# Editing an antibody against a Flaviflexus dehydrogenase

The target was 3-hydroxyacyl-CoA dehydrogenase from Flaviflexus, possibly just one domain of it. The site combined helices and neighbouring loops, with hydrophobic side chains lying among polar and charged ones. The binder was an antibody Fv. Every structure and outcome here was computed, and none came from a binding experiment.

Target sequence: MNNKGEDIEPKDKFPVPPTPKERVSGPLPDPQKIAENIALGAFEVLSGYRSVQQLQRWLEPQLYVELAQRAGVRSRVRAKKSLPARVINSITCEPAEGVCEASVVVWNIDRPRGCAVRLAEHRGRWRAQALDVI

Starting design: VH: QVQLVQSGAEVKKPGASVKVSCKASGYTFTRYEMHWVRQAPGQGLEWIGYIGDKVDPPYYNQKFKNRVTMTRDTSTSTAYMELSRLRSEDTAVYYCARESPTDDFFVNPFDIWGQGTTLTVSS VL: DIQMTQSPSSLSASVGDRVTITCKASQSLSRYGYNLLNWYQQKPGKAPKLLIYAASTLESGVPSRFSGSGSGTDFTLTISPVQAEDFATYYCQQEAILPRTFGAGTKLELK

Predicted complex (target, then binder):
Amino acid sequence: MNNKGEDIEPKDKFPVPPTPKERVSGPLPDPQKIAENIALGAFEVLSGYRSVQQLQRWLEPQLYVELAQRAGVRSRVRAKKSLPARVINSITCEPAEGVCEASVVVWNIDRPRGCAVRLAEHRGRWRAQALDVI
Amino acid sequence: QVQLVQSGAEVKKPGASVKVSCKASGYTFTRYEMHWVRQAPGQGLEWIGYIGDKVDPPYYNQKFKNRVTMTRDTSTSTAYMELSRLRSEDTAVYYCARESPTDDFFVNPFDIWGQGTTLTVSS
Amino acid sequence: DIQMTQSPSSLSASVGDRVTITCKASQSLSRYGYNLLNWYQQKPGKAPKLLIYAASTLESGVPSRFSGSGSGTDFTLTISPVQAEDFATYYCQQEAILPRTFGAGTKLELK
Repeated sequence: MNNKGEDIEPKDKFPVPPTPKERVSGPLPDPQKIAENIALGAFEVLSGYRSVQQLQRWLEPQLYVELAQRAGVRSRVRAKKSLPARVINSITCEPAEGVCEASVVVWNIDRPRGCAVRLAEHRGRWRAQALDVI
Repeated sequence: QVQLVQSGAEVKKPGASVKVSCKASGYTFTRYEMHWVRQAPGQGLEWIGYIGDKVDPPYYNQKFKNRVTMTRDTSTSTAYMELSRLRSEDTAVYYCARESPTDDFFVNPFDIWGQGTTLTVSS
Repeated sequence: DIQMTQSPSSLSASVGDRVTITCKASQSLSRYGYNLLNWYQQKPGKAPKLLIYAASTLESGVPSRFSGSGSGTDFTLTISPVQAEDFATYYCQQEAILPRTFGAGTKLELK
């Protein structure tokens, strides 16, 4: 949470994610796969069969809280279960070093759904700065 | 060094309630989900539910819906599971277990377990 | 809910043997490029202990005589060679979707 040039924990604290047990330093993974996994995970959270905290370390803190709030109010989606969501396709671009913008199409429940994801490098890994689930 | 220490054995009558505690040490309690699992005598493991940070409401196995409540006290690094309207079938060892994320996307096994709390429900 | 079927329910082995335990899921556990299946060992009177996660990755400190394999719905835990301390009950667990579910367990006994 606290990094060089980043604010100390704000007045209205965001939850802090766990440290992965086998964290190793290395090259950034393929941002397309990360964006697809975040999109899939978001739809699974909104469908009520994945904990939102499992996405926490992949999302900027405000984005995580916003997704958690959405998951809490989506009772109709949680009541209707179907096959897990799957990626149909995705398109990415890298407008700057350490930044990736992705458009992901996911089959969710009974129709294709769009999801826009912006990833940025943070402490050696990708983290979503924006997530727009349609 | 990382450990989960649970409250002691309980003996209860049918219809009563029990509250089991699980105190964490050696890690930052608020950053990890806590799961509860039980094991009836001579039987396998049964998942009860989890509690995480406050933005993620507790999630309960439907089998226990309306009888289980999970809470936590971050000032004491302690998780609690309360089971109400006890029946003899609730006789089991109750475990808390920490969910620990890995570098793999959505791979979060239970890496640390409490020692277990034996609950006996008898008339 | 995903049902997990373990077999056999028990088996006997001698120290030095190769044993294989299977776990079958009622639907695929493949997601995100991984198989979301974990293996635990439990000795009498003790809490379960994590052995393997993501179907095939050994937890830190677990001896290399343990290995996991499989994908989709069919998974295998192999112990080769069996040691005296390996006589225990083994459980698979899926974490692909909530609720988390376990297999019924496989008890490995000394022959």

The prefixes H: and L: mark the antibody's heavy and light chains, and residues without a prefix belong to the target. Numbering is sequential along each chain.

In the starting model, CDR-H1 and CDR-H2 lay around Gln53, CDR-H3 reached Ile38, Leu55 and Trp58, and CDR-L1 met Glu44. Each mutant was compared with the baseline, the best design up to that point.

## 1. H:R31E and H:T102Q

With H:R31E in CDR-H1 and H:T102Q in CDR-H3, the mutant was superior by the score and became the baseline. H:Arg31 had rested against Val16, Pro17 and Pro18 and made a backbone hydrogen bond to Gln53, whereas glutamate kept only the Pro18 contact. H:Gln102 retained the backbone bond to Arg57 but gave up threonine's contact with Lys21.

Other contacts also disappeared, including the salt bridge from H:Asp111 to Lys21. These losses did not explain the gain, and neither edit could be credited alone.

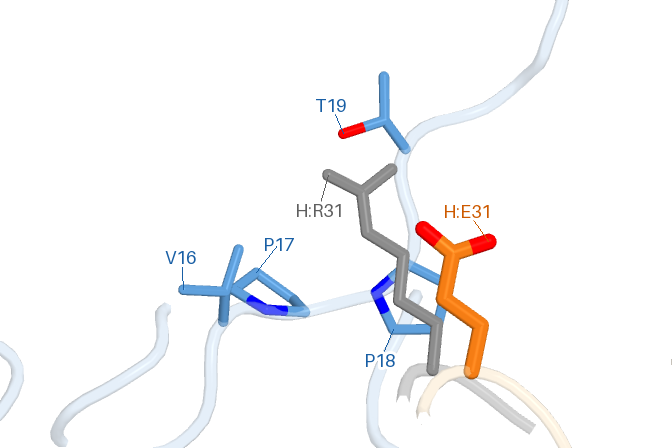
H:R31E is shown beside Val16, Pro17, Pro18 and Thr19, with the old side chain gray, the new one orange and target residues blue. In every panel, a dashed line is a polar contact in that particular model; only those that persist from model to model count as bonds in the text.

## 2. H:D56A and H:N108D

Pairing H:D56A in CDR-H2 with H:N108D in CDR-H3 left the score about level, so the baseline stayed. Alanine only grazed Val52, where aspartate had packed. H:Asp108 lay against Gln54 as asparagine had and added a hydrogen bond, while H:Glu99 lost its own bond to Gln54. One acidic partner may simply have replaced another. A new bond from L:Arg31 to the Ala85 backbone brought no evident benefit.

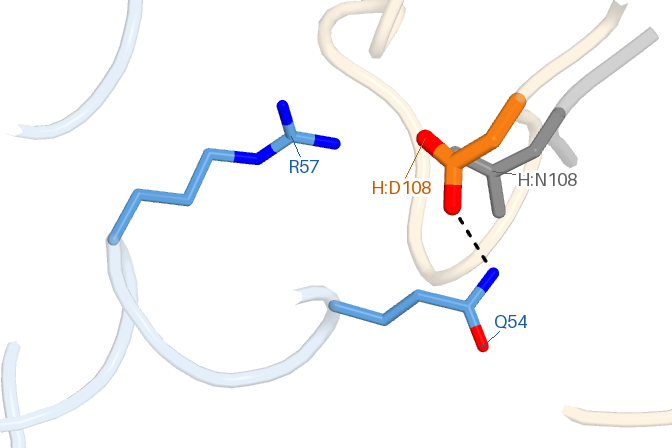
H:N108D is shown with Gln54 and Arg57.

## 3. H:Y32T, H:V55F and L:I97W

The combination of H:Y32T, H:V55F and L:I97W was far inferior by the score and was dropped. In CDR-H1, threonine made a backbone hydrogen bond to Gln53, which tyrosine had hardly reached. In CDR-H2, phenylalanine kept valine's contact with Ala68 but traded Pro15 and Tyr64 for Val65. In CDR-L3, tryptophan lost isoleucine's packing against Tyr49 and merely brushed Ser82.

The antibody shifted, perhaps to accommodate two larger rings, though no single edit could be blamed.

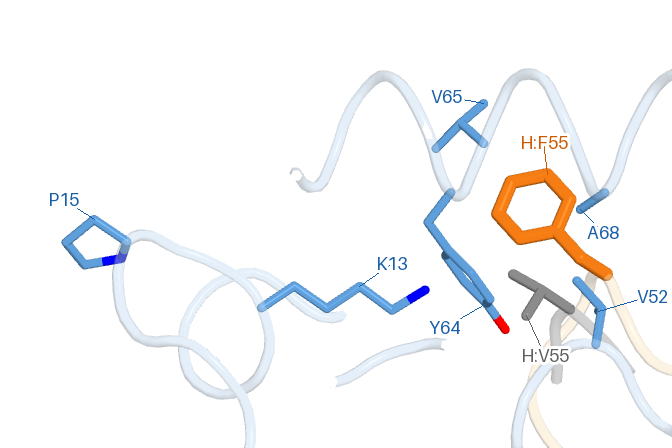
H:V55F is shown among target residues including Pro15, Tyr64, Val65 and Ala68.

## 4. L:R31L

On its own, L:R31L in CDR-L1 gave a far inferior score and was discarded. Arginine had formed a salt bridge with Glu44 and leaned on Pro84, despite the nearby positive charge of Arg50. The leucine mutant could not be placed reliably on the target. Arginine's charge or reach probably helped seat this baseline, but there were no trustworthy new contacts to compare.

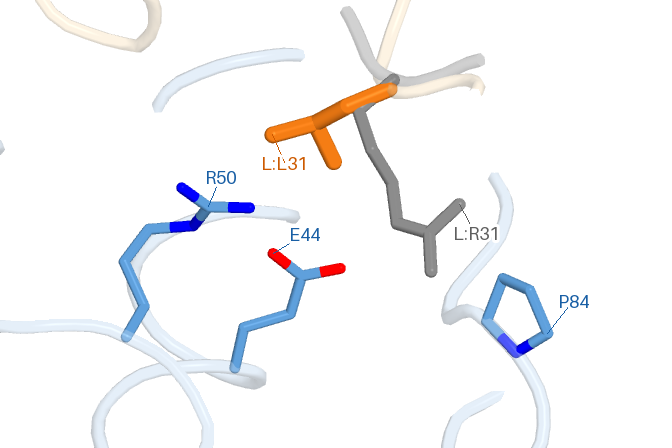
L:R31L is laid onto the earlier design's pose, beside Glu44, Arg50 and Pro84.

## 5. H:N108F

H:N108F in CDR-H3 proved superior by the score and was carried forward. Both asparagine and phenylalanine packed against Gln54, although the antibody's position shifted. With the partner unchanged, a plausible reading was that the broad, flat ring covered the glutamine side chain better than a small amide did.

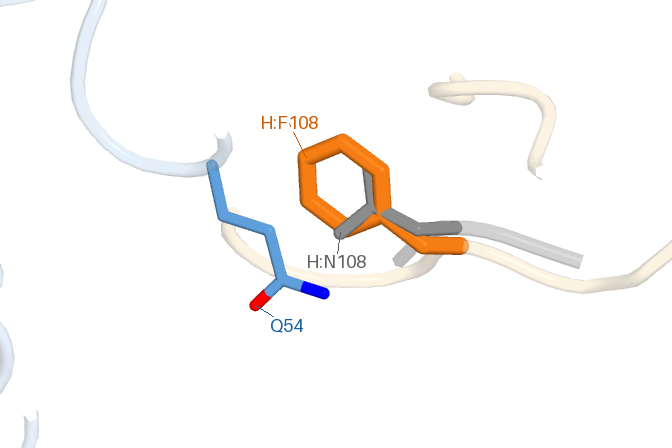
H:N108F is shown next to Gln54.

## 6. H:E33L, H:V55L and H:D56A

Together, H:E33L, H:V55L and H:D56A earned a superior score and formed the next baseline. In CDR-H1, H:Glu33 had hydrogen-bonded to Ser51 and touched Gln53, while leucine lay across Ser51, Gln53 and Gln54. In CDR-H2, H:Leu55 kept Tyr64 and exchanged Ala68 for Val65. H:Ala56 made only glancing contacts in place of aspartate's packing against Val52.

As the antibody moved, the H:Thr30 backbone bonded to Gln53, and L:Tyr32 bonded to the Ala85 backbone. L:Arg31 lost its salt bridge with Glu44, so that bridge was dispensable in this arrangement. The leucines may have fitted the surface better, since even polar residues offer carbon atoms to pack against, but the credit belonged to the set.

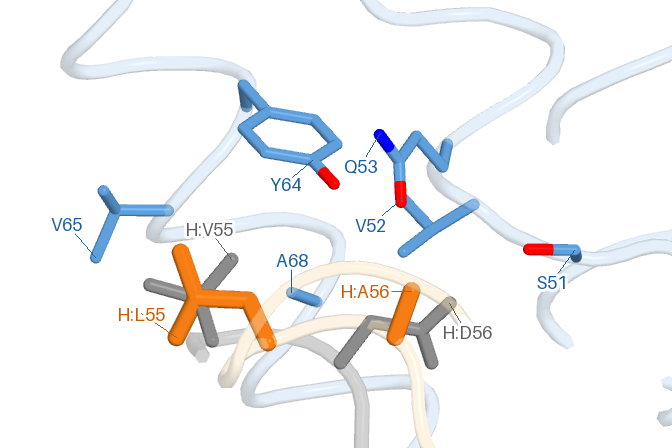
H:V55L and H:D56A are shown with Ser51, Val52, Gln53, Tyr64, Val65 and Ala68.

## 7. H:D53G, H:P101T and L:R100G

By the score, the mutant carrying H:D53G, H:P101T and L:R100G was inferior, and the baseline held. In CDR-H2, glycine preserved the backbone bond to Gln53 but lost aspartate's packing against Gln53 and Tyr64, along with its hydrogen bond to Tyr64. H:Thr101 met Arg57 as proline had, and L:Gly100 lost a faint contact with Gln54.

The pose shifted, restoring the L:Arg31 salt bridge and separating L:Tyr32 from Ala85. The missing aspartate was a likely cause of the decline, though this mutant did not isolate it.

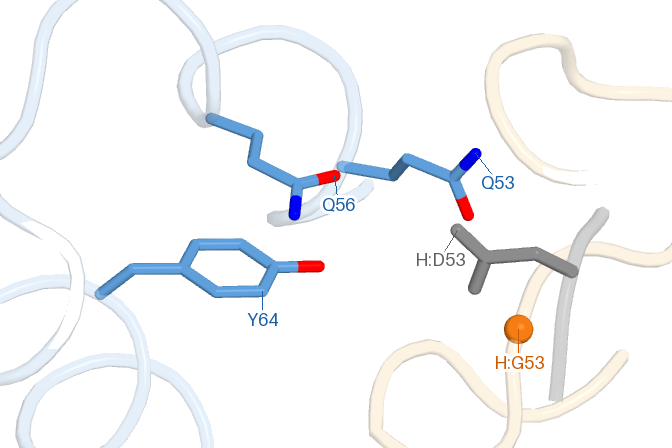
H:D53G is shown with Gln53, Gln56 and Tyr64.

## 8. H:E31K and L:L98I

H:E31K and L:L98I made little difference to the score and were not kept. H:Glu31 had skimmed Gln53 and Gln56, and lysine skimmed Asp12 and Gln53. Both leucine and isoleucine in CDR-L3 scarcely reached Tyr49. The two positions seemed peripheral by this stage, which would explain why even a charge reversal was tolerated.

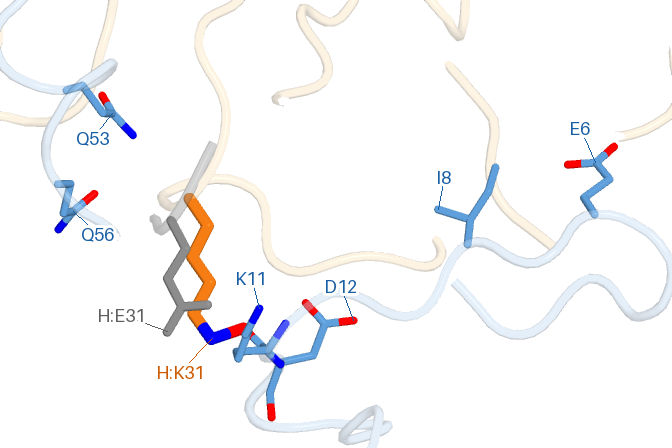
H:E31K is shown with target residues including Asp12, Gln53 and Gln56.

## 9. H:F108L

The single edit H:F108L was inferior by the score, so phenylalanine stayed. Leucine still lay against Gln54, but the antibody shifted and L:Tyr32 lost both its packing and its hydrogen bond at Ala85. Hydrophobicity alone was apparently not enough here. The ring's size or flatness may have supported a pose that also suited the light chain.

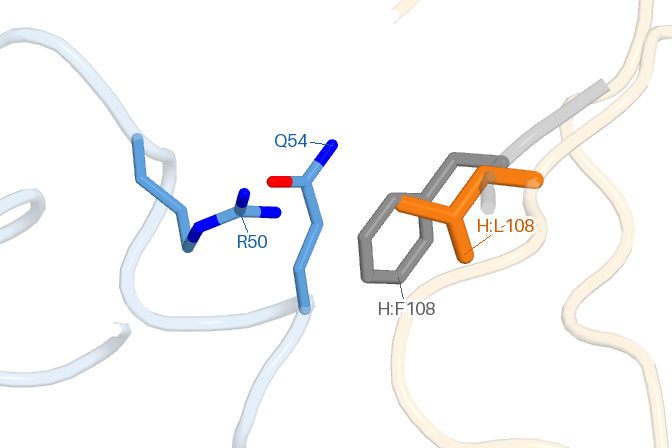
H:F108L is shown with Arg50 and Gln54.

## 10. H:F106Y, H:F108D and L:R31F

A far inferior score followed from H:F106Y, H:F108D and L:R31F, and all were dropped. The antibody adopted a different pose altogether. H:Phe106 had covered Asn37, Gly41 and Arg50, but tyrosine sat against Ile34 and Trp58, with a backbone bond to Arg57. H:Asp108 left Gln54 for a salt bridge with Arg125. L:Phe31 met Asn37, Leu55 and Trp58, whereas arginine had touched Pro84.

The new contacts evidently did not make up for the old arrangement, and the edits' separate effects remained unknown.

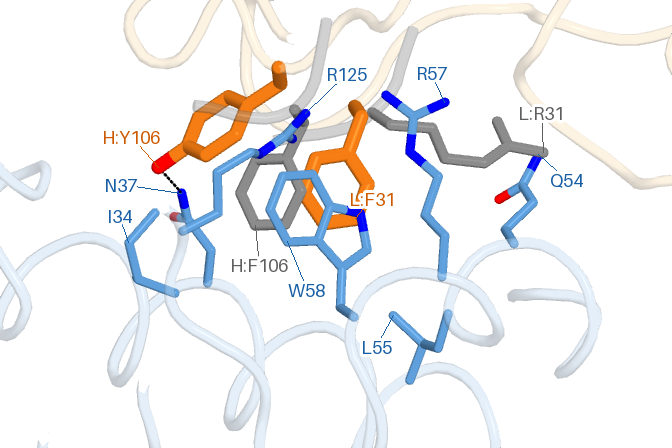
H:F106Y and L:R31F are shown near Ile34, Asn37, Leu55, Arg57 and Trp58, with the old binder laid onto the new pose.

## 11. L:E59Q

L:E59Q in CDR-L2 roughly tied with the baseline and was not adopted. Glutamate had only brushed Lys4, and glutamine found no lasting partner. Elsewhere, H:Phe106 gained a contact with Leu40. The negative charge at this edge of the interface appeared to contribute little.

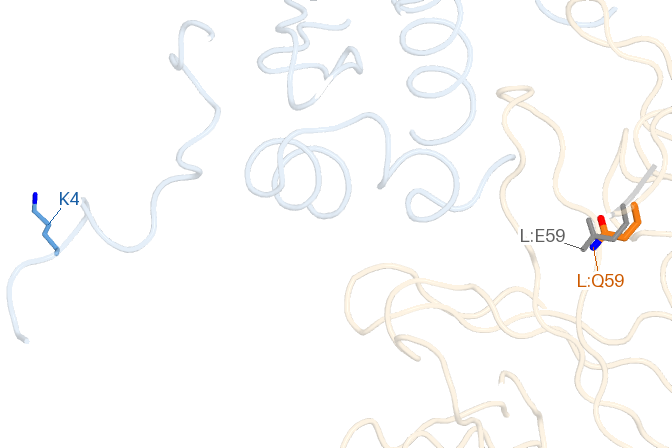
L:E59Q is shown with Lys4.

## 12. H:T30I, H:E31D and L:E59D

After H:T30I, H:E31D and L:E59D, the score was essentially unchanged, and the baseline remained. H:Ile30 kept threonine's hydrogen bond to Gln53, which used the backbone and so needed no particular side chain. H:Asp31 stayed as marginal as glutamate had been. In a shifted pose, L:Asp59 exchanged the faint Lys4 contact for a salt bridge with Lys21. Exposed salt bridges often yield little because water competes for both charges, which may have applied here.

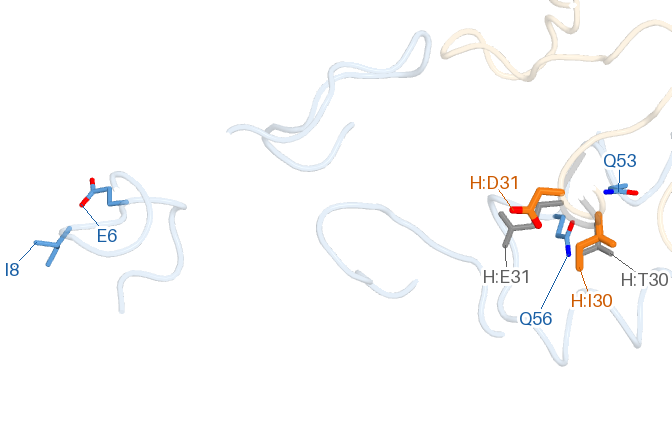
H:T30I and H:E31D are shown with Glu6, Ile8, Gln53 and Gln56.

## 13. H:F105L and L:R100T

Combining H:F105L with L:R100T produced a mutant that was inferior by the score and was set aside. In CDR-H3, H:Phe105 had nestled against Asn37, Ile38, Leu55 and Trp58, while leucine hardly reached even Trp58. L:Thr100 lost arginine's slight contact with Gln54.

The antibody shifted, bringing H:Phe106 onto Leu55 and Trp58 and pairing H:Asp103 with Arg57, while H:Asp53 lost its packing against Tyr64. The largely hydrophobic patch probably favored the larger ring, although the light-chain edit could have contributed.

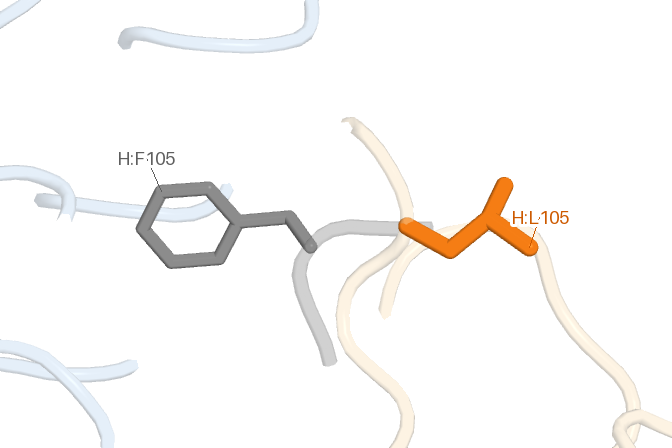
H:F105L is shown with the old binder laid onto the new pose and no target residue near enough to draw.

## 14. H:D53L

H:D53L alone was far inferior by the score and was rejected. Leucine kept the packing and backbone bond at Gln53 but lost both the packing and the hydrogen bond at Tyr64. In the shifted pose, H:Thr30 lost its bond to Gln53, and H:Leu33 left Ser51 and Gln54. New contacts with Pro18 and Tyr49 did not compensate. Taken with the glycine mutant, this suggested that a short hydrogen-bond acceptor facing Tyr64 helped anchor CDR-H2.

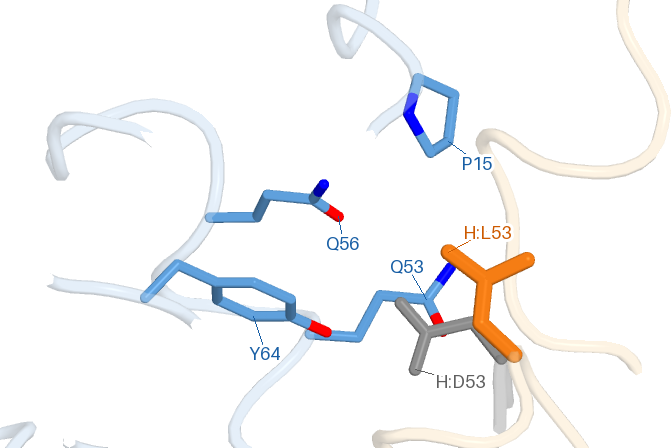
H:D53L is shown with Pro15, Gln53, Gln56 and Tyr64.

## What this target wanted from a binder

The best design was mutant 6, which carried H:R31E, H:E33L, H:V55L, H:D56A, H:T102Q and H:N108F. It was far superior to the start by the score, and its interface was predicted with confidence.

Final design: VH: QVQLVQSGAEVKKPGASVKVSCKASGYTFTEYLMHWVRQAPGQGLEWIGYIGDKLAPPYYNQKFKNRVTMTRDTSTSTAYMELSRLRSEDTAVYYCARESPQDDFFVFPFDIWGQGTTLTVSS VL: DIQMTQSPSSLSASVGDRVTITCKASQSLSRYGYNLLNWYQQKPGKAPKLLIYAASTLESGVPSRFSGSGSGTDFTLTISPVQAEDFATYYCQQEAILPRTFGAGTKLELK

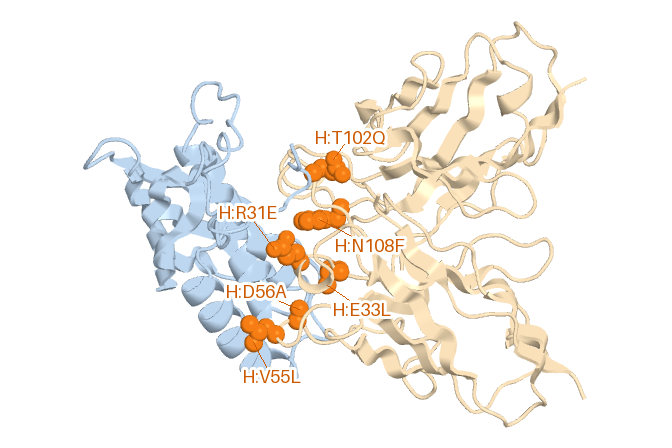
The final complex is shown with the target pale blue, the binder pale orange and side chains that differ from the start as orange spheres.

The predictions favored an aromatic CDR-H3, with H:Phe105 on the Ile38, Leu55 and Trp58 patch, H:Phe106 over Asn37, Gly41 and Arg50, and H:Phe108 against Gln54. Only H:Phe108 was tested in isolation. They also favored the short, polar H:Asp53 bonded to Tyr64 and, as a group, the aliphatic H:Leu33, H:Leu55 and H:Ala56. On the light chain, the preferred model kept L:Arg31 by Pro84 and the unedited L:Tyr32 bonded to Glu44 and the Ala85 backbone.

The clearest edits to avoid were leucine in place of H:Asp53, L:Arg31 or H:Phe108. Combinations that shrank H:Phe105 or put bulky rings into CDR-H2 and CDR-L3 were also disfavored. Once this interface had formed, adjusting the charged side chains at H:Glu31 and L:Glu59 offered little predicted benefit.